Our target was the receiver domain of a signal transduction response regulator from Rhodospirillales. The site centred on a helical surface where hydrophobic and basic side chains lay together, bordered by loops.

The target sequence: MAVKKTVLLVDDSRVARMMTRKMIETDRPGWQVVEAATGEEALEVYSRVLPDFVIMDVNMPGMGGLEATKRLKSVYPQAVVTLLTANIQDPVREQAEEMGVGFMSKPVRGDVLMAFLSVDEA

The starting binder, a nanobody: EVQLVESGGGVVQPGRSLRLSCAASGFTVSSTTIHWVRQAPGKGLEWIGNIKRDGSTNYNPSLKSLVTISRDDSTNTLYLQMNSLRAEDTAIYYCARDPPPDEPSYDEDDSWGKGTLVTVSS

Structure prediction before any mutation:
């Protein structure tokens, strides 16, 4: 019996979250998807849910995805995170590497997403 | 009541151009980010691009040279210009809005229209 996982989607765009959620539901039936619209909310939700994966948009009002990830990893070093950005400029990529998290471009591609969600499968 | 109505679809030959419209009511098109999304027969949703409150646009990199999104505030309408149409562009095309920035919600309804069908066929 396959282990069902939980994914936290963090993006201030409801349309973006819905598209990513549908990709996950299609290719990982039975997995749980929880959502947050801000970095602050993502930190709260993470602490309650302890999701297996976090997909974190960089550009959000308020704290933003980079700061949210930094704070998340400082409290939960085991957190499995990938950052999403519309802009592949070097500073975001370098920061992702420094935090030990993944990095992918928008829009989310199904093959790239599924590769991320397959990390550490045994 | 928020409503988005897509129009301008139809049958078009490969290599031609087509402009789709998205007429909005119940909100001002410049009040939030609005997206164009499409769904080809038997496929998942594909994000085309968006236009933000300030008029800036973002596009799916795979479509960037083929599409343009614009907005006419005087008619409360968005447009999707598509050029050099190919058979794989056959899809139902939707516009959809994000919630306004000052209304964060996980459960807010996105307002989607019924879509407009574009068939690219010789």
């Amino acid at each position: 019996m396959a282990v069902k996982k939980t994914v936290l989607l963090v993006d201030d765009s409801r349309v973006a979250r819905m598209m990513t959620r549908k990709m996950i539901e299609t290719d990982r039936p039975g997995w749980q998807v929880v959502e947050a619209a801000t970095g602050e909310e993502a930190l709260e939700v993470y602490s309650r849910v302890l999701p297996d994966f976090v997909i974190m948009d960089v550009n959000m009002p308020g704290m933003g995805g980079l700061e949210a990830t930094k704070r998340l990893k400082s409290v939960y070093p085991q957190a499995v995170v990938t950052l999403l950005t519309a802009n592949i400029q070097d500073p975001v990529r370098e920061q992702a590497e420094e935090m030990g998290v993944g990095f992918m471009s928008k829009p989310v591609r199904g093959d790239v997403l599924m590769a991320f969600l397959s990390v550490d499968e045994a | 009541e928020v409503q988005l109505v897509e129009s301008g679809g139809g049958v078009v030959q490969p290599g031609r151009s087509l402009r789709l419209s998205c007429a909005a009511s119940g909100f001002t098109v410049s009040s939030t980010t609005i997206h164009w999304v499409r769904q080809a027969p038997g496929k998942g949703l594909e994000w085309i691009g968006n236009i933000k409150r300030d008029g800036s646009t973002n596009y799916n990199p795979s479509l960037k040279s083929l599409v343009t999104i614009s907005r006419d505030d005087s008619t409360n309408t968005l447009y999707l210009q598509m050029n050099s149409l190919r058979a794989e562009d056959t899809a139902i095309y939707y516009c959809a809005r994000d919630p306004p920035p000052d209304e964060p919600s996980y459960d807010e309804d996105d307002s989607w229209g019924k879509g407009t069908l574009v068939t690219v066929s010789s």

Every structure and binding effect here came from computational prediction, and none was measured. Numbering ran sequentially along each chain, without an antibody scheme.

At the start, the binder's framework residues Val37, Leu45, Trp47 and Trp112 covered target Met18, Met19, Lys22 and Pro107, while CDR1 and CDR3 met target Ser13, Arg14 and Val15. Each mutant was built from, and compared with, the best design so far, which I will call the template.

## Mutant 1: p.Pro99Asp

We began in CDR3, where Pro99 rested against target Arg14. With aspartate there, the predicted effect was positive, and this mutant became the template. Asp99 kept the packing and added a salt bridge to the same arginine, which probably explained the gain.

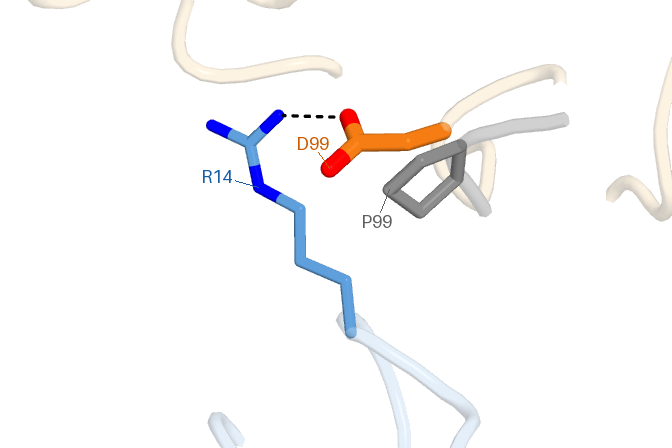
Here is p.Pro99Asp beside target Arg14, with the old side chain gray, the new one orange and the target's residue blue. Dashes in these pictures mark polar contacts in a single prediction; the description keeps to bonds found in a majority of the models.

## Mutant 2: p.Pro104Thr

Further along CDR3, Pro104 had no consistent contact with the target. Threonine had a negative predicted effect and was dropped. It found no partner either, and binder Ala96 lost its contact with target Val15, perhaps because the loop shifted.

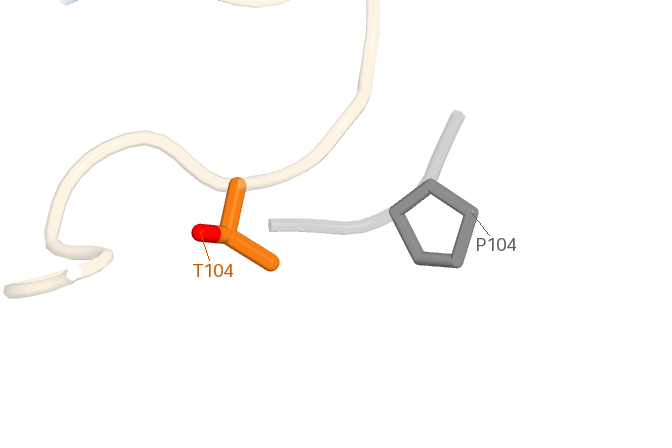
For p.Pro104Thr, the old binder is overlaid on the new pose, with no target residue nearby.

## Mutant 3: p.Asp110Asn

This substitution removed the charge from CDR3 Asp110, which only grazed target Arg14. The predicted effect was neutral, so the template stayed. Asparagine grazed the arginine too, suggesting that this charge contributed little at that stage.

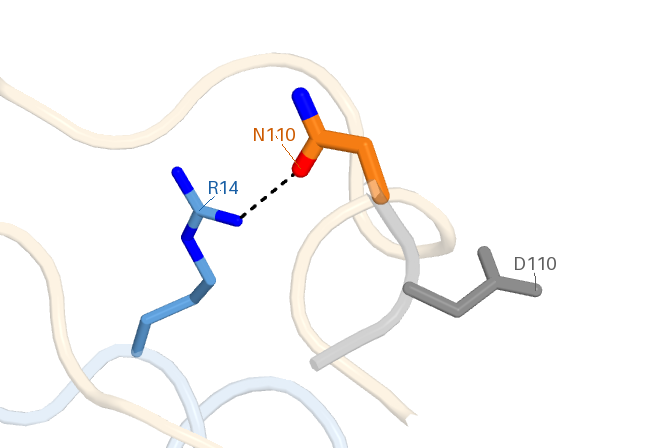
The p.Asp110Asn substitution appears with target Arg14.

## Mutant 4: p.Glu103Asp

Next, CDR3 Glu103, which had no lasting target contact, was shortened by one carbon. The predicted effect was strongly negative, and glutamate was kept. The mutant could not be placed reliably on the target, a result the contacts did not explain.

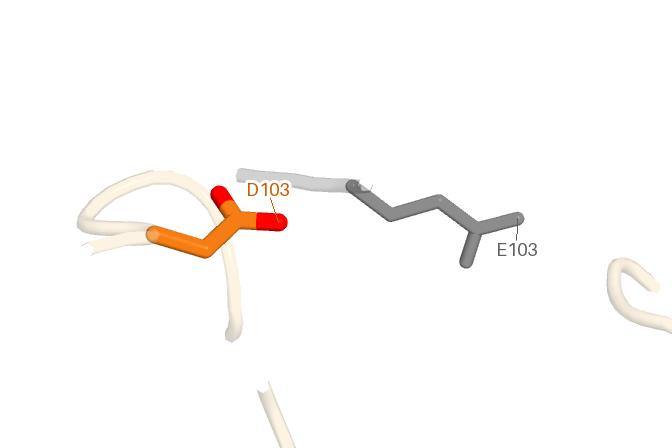
The p.Glu103Asp mutant is laid onto the earlier pose, with no target residue close enough to draw.

## Mutant 5: p.Asp99Glu

What about lengthening binder Asp99, the salt-bridge partner of target Arg14? The effect was predicted to be negative, and aspartate remained. Glutamate carried the same charge but hardly touched the arginine, so the pairing apparently depended on where the carboxylate sat.

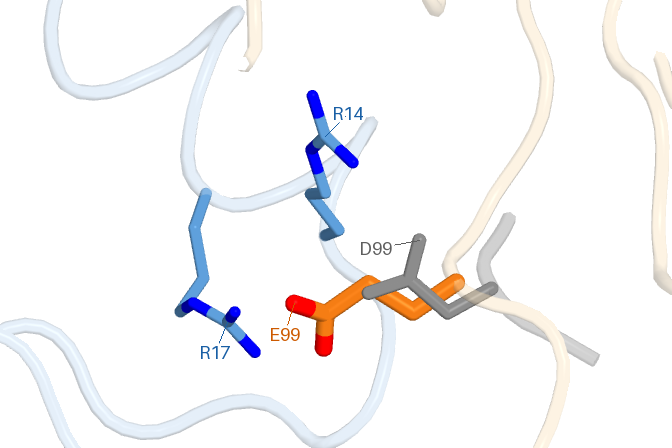
Target Arg14 and Arg17 are shown with p.Asp99Glu.

## Mutant 6: p.His35Asn and p.Arg97Ser

Two substitutions came together here. His35 in CDR1 lay against target Val15, and Arg97 in CDR3 brushed it. Their joint predicted effect was strongly negative, and neither was kept.

Both new residues met target Val15 much as before. Elsewhere, binder Glu108 gained a salt bridge to target Arg14, but binder Asp98 lost its hydrogen bond to that arginine's backbone, and Ala96 and Asp99 lost their packing. The loop may have been unsettled, though we could not say by which substitution.

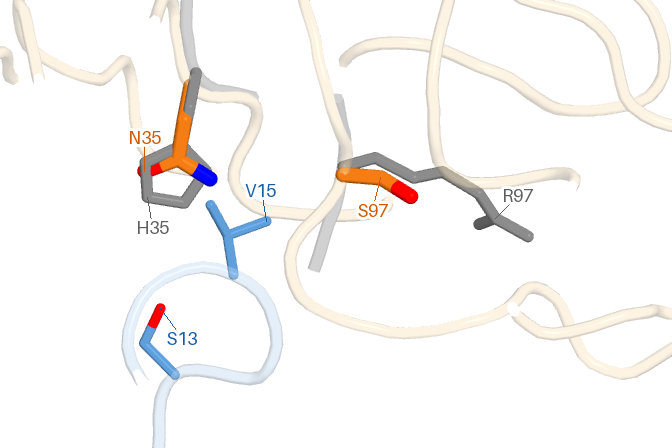
The pair p.His35Asn and p.Arg97Ser appears with target Ser13 and Val15.

## Mutant 7: p.Ser105Asp

Ser105 in CDR3 was hydrogen-bonded to target Arg14. Putting an acid there had a large negative predicted effect, so serine stayed. No dependable pose emerged. Although aspartate can pair with arginine, it may have fitted poorly into an already acidic loop.

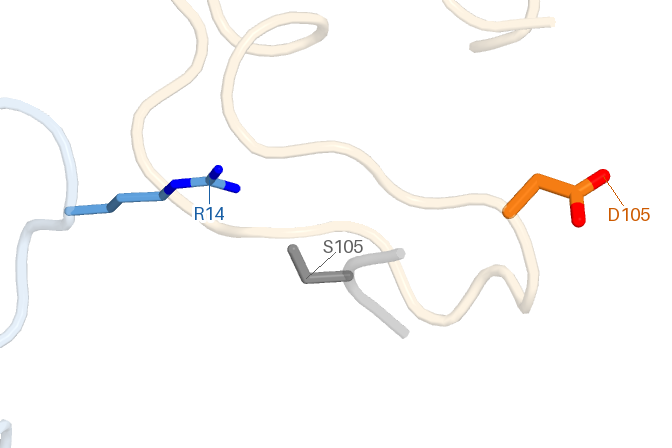
The p.Ser105Asp mutant is laid onto the earlier pose beside target Arg14.

## Mutant 8: p.Ser111Arg

At the end of CDR3, Ser111 made only glancing contact with target Arg14. Arginine was essentially neutral in the prediction and was not adopted. It had no stable partner, and binder Ala96 and Asp99 lost their packing, so the contacts left the unchanged outcome unexplained.

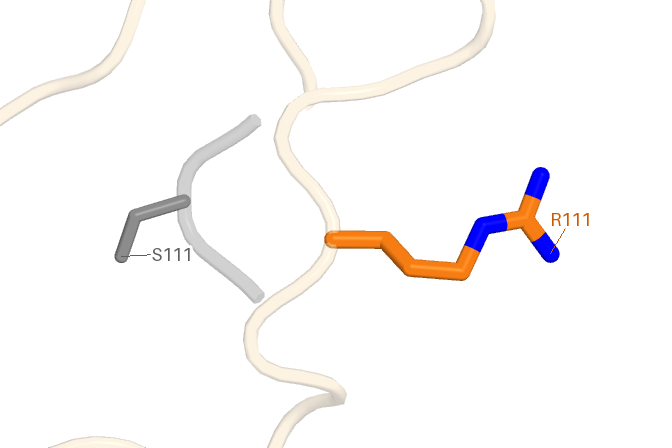
For p.Ser111Arg, the old binder is overlaid on the new pose, with no target residue in range.

## Mutant 9: p.Glu108Asp and p.Ser111Ala

This pair changed CDR3 Glu108, which had no persistent contact in the template, and Ser111, at the edge of target Arg14. The predicted effect was positive, and both substitutions entered the template.

Asp108 lay against target Met18 and formed salt bridges with target Arg21 and Lys22. Ala111 settled onto target Arg14, and binder Tyr106 reached target Ala37. The shorter acid seemed to suit that basic patch, but neither substitution was tested alone.

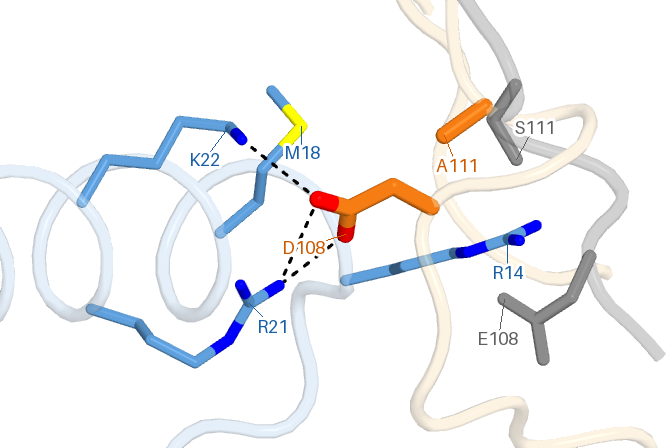
With the old binder overlaid on the new pose, p.Glu108Asp and p.Ser111Ala appear among target Arg14, Met18, Arg21 and Lys22.

## Mutant 10: p.Pro104Thr

The substitution from mutant 2 returned, with binder Pro104 now skimming target Ala37. This time the predicted effect was positive, and threonine was carried forward. It touched the alanine just as lightly, so direct contact offered no explanation. Perhaps the altered loop benefited from a freer backbone. Notice that the same substitution gave opposite outcomes in different templates.

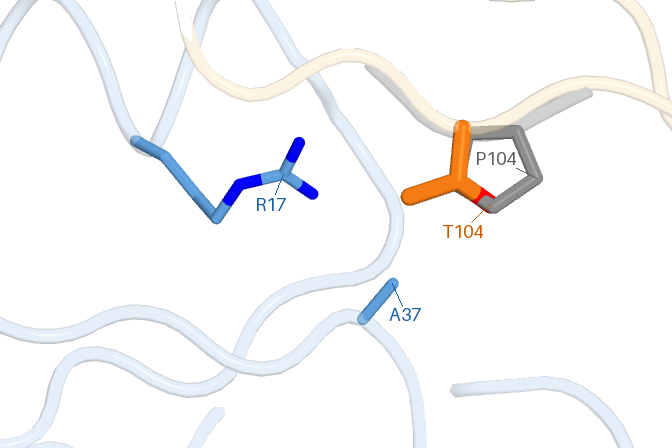
Here p.Pro104Thr is drawn with target Arg17 and Ala37.

## Mutant 11: p.Asp98Met

Asp98 in CDR3 sat against target Ser13, hydrogen-bonding to it and to the backbone of target Arg14 and Val15. Methionine's predicted effect was strongly negative, and the template stood. No credible pose was found. A carboxylate can accept hydrogen bonds from the exposed amides at the start of a helix, a role methionine presumably could not fill.

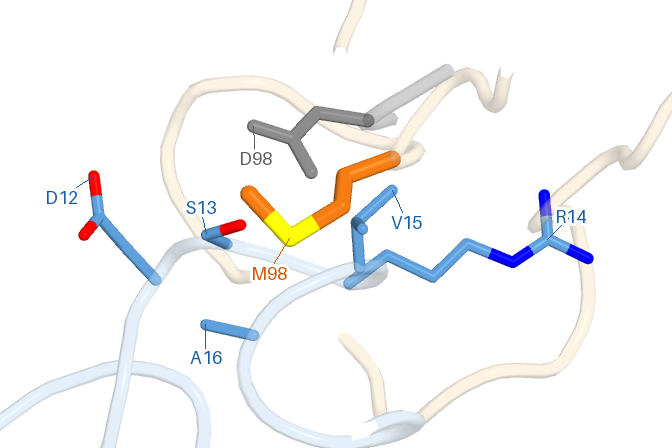
The p.Asp98Met mutant is laid onto the earlier pose, with target Asp12 through Ala16.

## Mutant 12: p.Asp108Leu

Binder Asp108 touched target Met18 and paired with target Arg21 and Lys22. Swapping it for leucine gave a sharply negative predicted effect, so aspartate stayed. Leucine held no regular contact, binder Ala96 and Ser105 lost packing, and binder Asp98 lost its bond to the backbone of target Val15. The salt bridges had probably helped seat the whole loop.

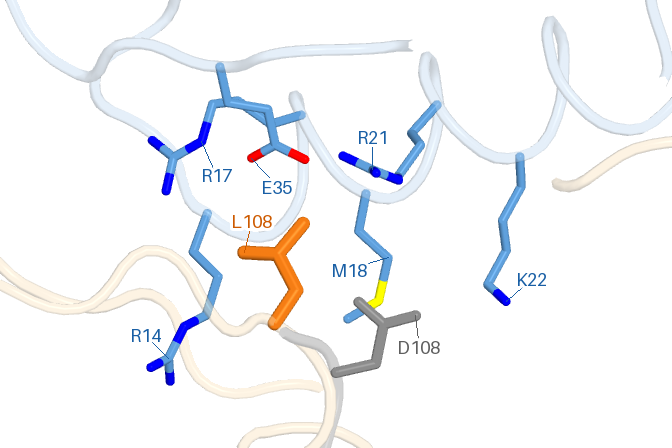
Target Arg14, Arg17, Met18, Arg21, Lys22 and Glu35 accompany p.Asp108Leu.

## Mutant 13: p.Tyr106Arg

Tyr106 in CDR3 lay across target Arg17, Glu35 and Ala36 and hydrogen-bonded to target Glu41. For arginine, the prediction was strongly negative, and the mutant was discarded. It made a salt bridge with target Glu41 but brought positive charge close to target Arg17, while binder Ser105 lost its packing and Asp107 its salt bridge with target Arg14. Repulsion and the missing ring likely outweighed the new pairing.

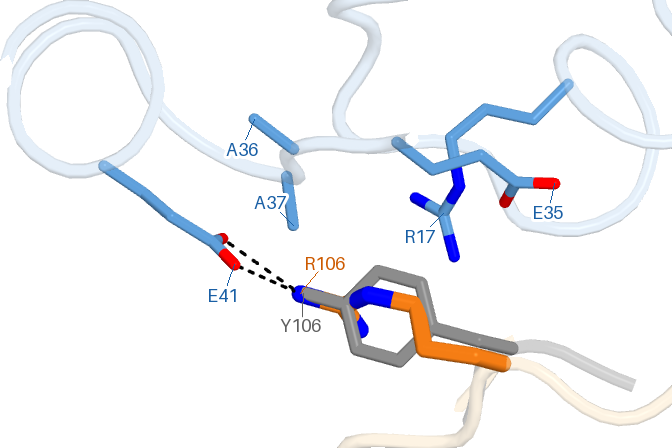
The p.Tyr106Arg substitution is shown with target Arg17, Glu35, Ala36, Ala37 and Glu41.

## Mutant 14: p.Asp99Trp

Binder Asp99, still paired with target Arg14, next became tryptophan. A large negative effect was predicted, leaving the template unchanged. The binder's placement became uncertain, plausibly because a bulky, uncharged ring could not substitute for a compact acid.

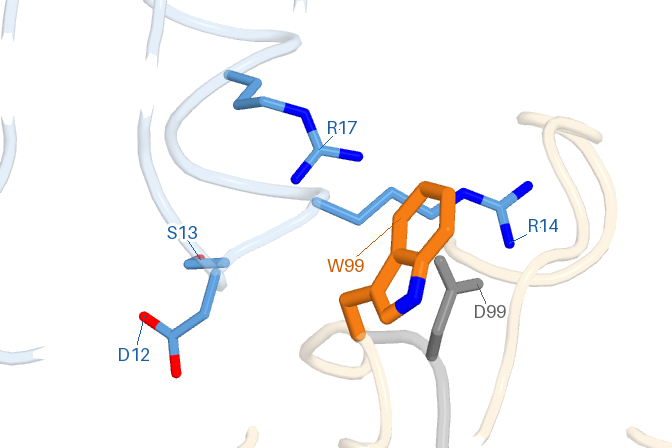
Target Asp12, Ser13, Arg14 and Arg17 are drawn around p.Asp99Trp.

## Mutant 15: p.Asp98Glu

Here an extra carbon went into binder Asp98, which held target Ser13 and the neighbouring backbone. The predicted effect was strongly negative, and aspartate was retained. The binder took a different pose, with Glu98 against target Arg14 and Met18 and salt-bridged to the arginine. That bridge apparently could not make up for the lost hydrogen bonds.

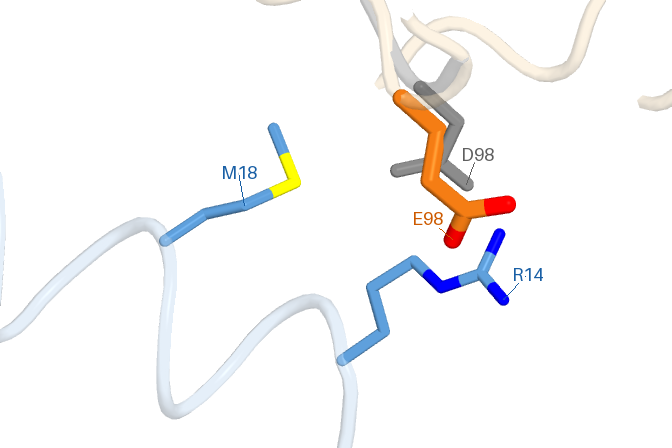
For p.Asp98Glu, the old binder is overlaid on the new pose beside target Arg14 and Met18.

## Mutant 16: p.Asp99Pro

This substitution restored the starting proline in place of binder Asp99, the partner of target Arg14. Its predicted effect was strongly negative, so it was not kept. Proline still leaned on the arginine, but without a salt bridge. Binder Tyr106 and Asp108 picked up contacts with target Arg14, while binder Ser105 let go of target Arg14 and Arg17. Asp99 thus seemed to help organize its neighbours as well.

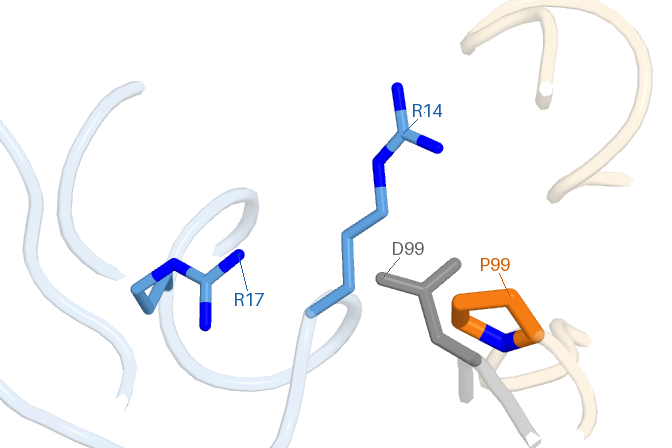
The p.Asp99Pro substitution appears with target Arg14 and Arg17.

## The resulting design

The best design carried p.Pro99Asp, p.Pro104Thr, p.Glu108Asp and p.Ser111Ala. Their combined predicted effect was strongly positive relative to the start, although the interface was modelled with only moderate confidence.

Its sequence: EVQLVESGGGVVQPGRSLRLSCAASGFTVSSTTIHWVRQAPGKGLEWIGNIKRDGSTNYNPSLKSLVTISRDDSTNTLYLQMNSLRAEDTAIYYCARDDPPDETSYDDDDAWGKGTLVTVSS

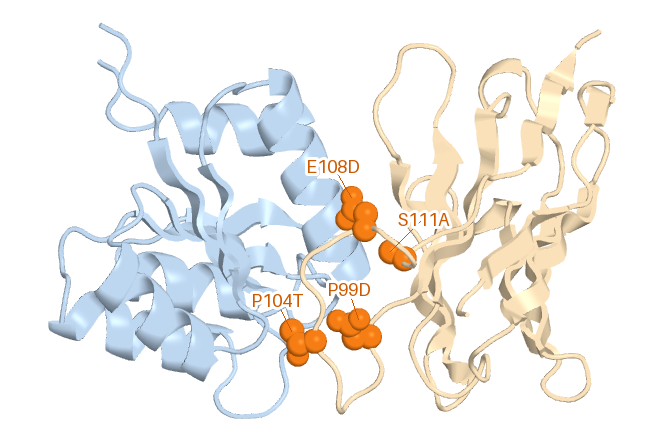
The whole complex shows the target in pale blue and the binder in pale orange, with side chains that differ from the start as orange spheres.

So what did this target want? The predictions favored short acids, precisely placed in CDR3: Asp98 for target Ser13 and the adjoining backbone, Asp99 for target Arg14, and Asp108 for target Arg21 and Lys22. They also favored keeping the binder's small, polar Ser105 and its aromatic Tyr106 beside target Arg17. Hydrophobic framework residues covered target Met18 and Met19, though no mutant tested them.

The things to avoid, by these predictions, were longer acids or nonpolar side chains at binder positions 98 and 99, leucine at 108, arginine at 106 and an extra acid at 105. Even binder positions 103 and 104, which scarcely met the target, affected the outcome, so a loop substitution was best judged in the template that would carry it.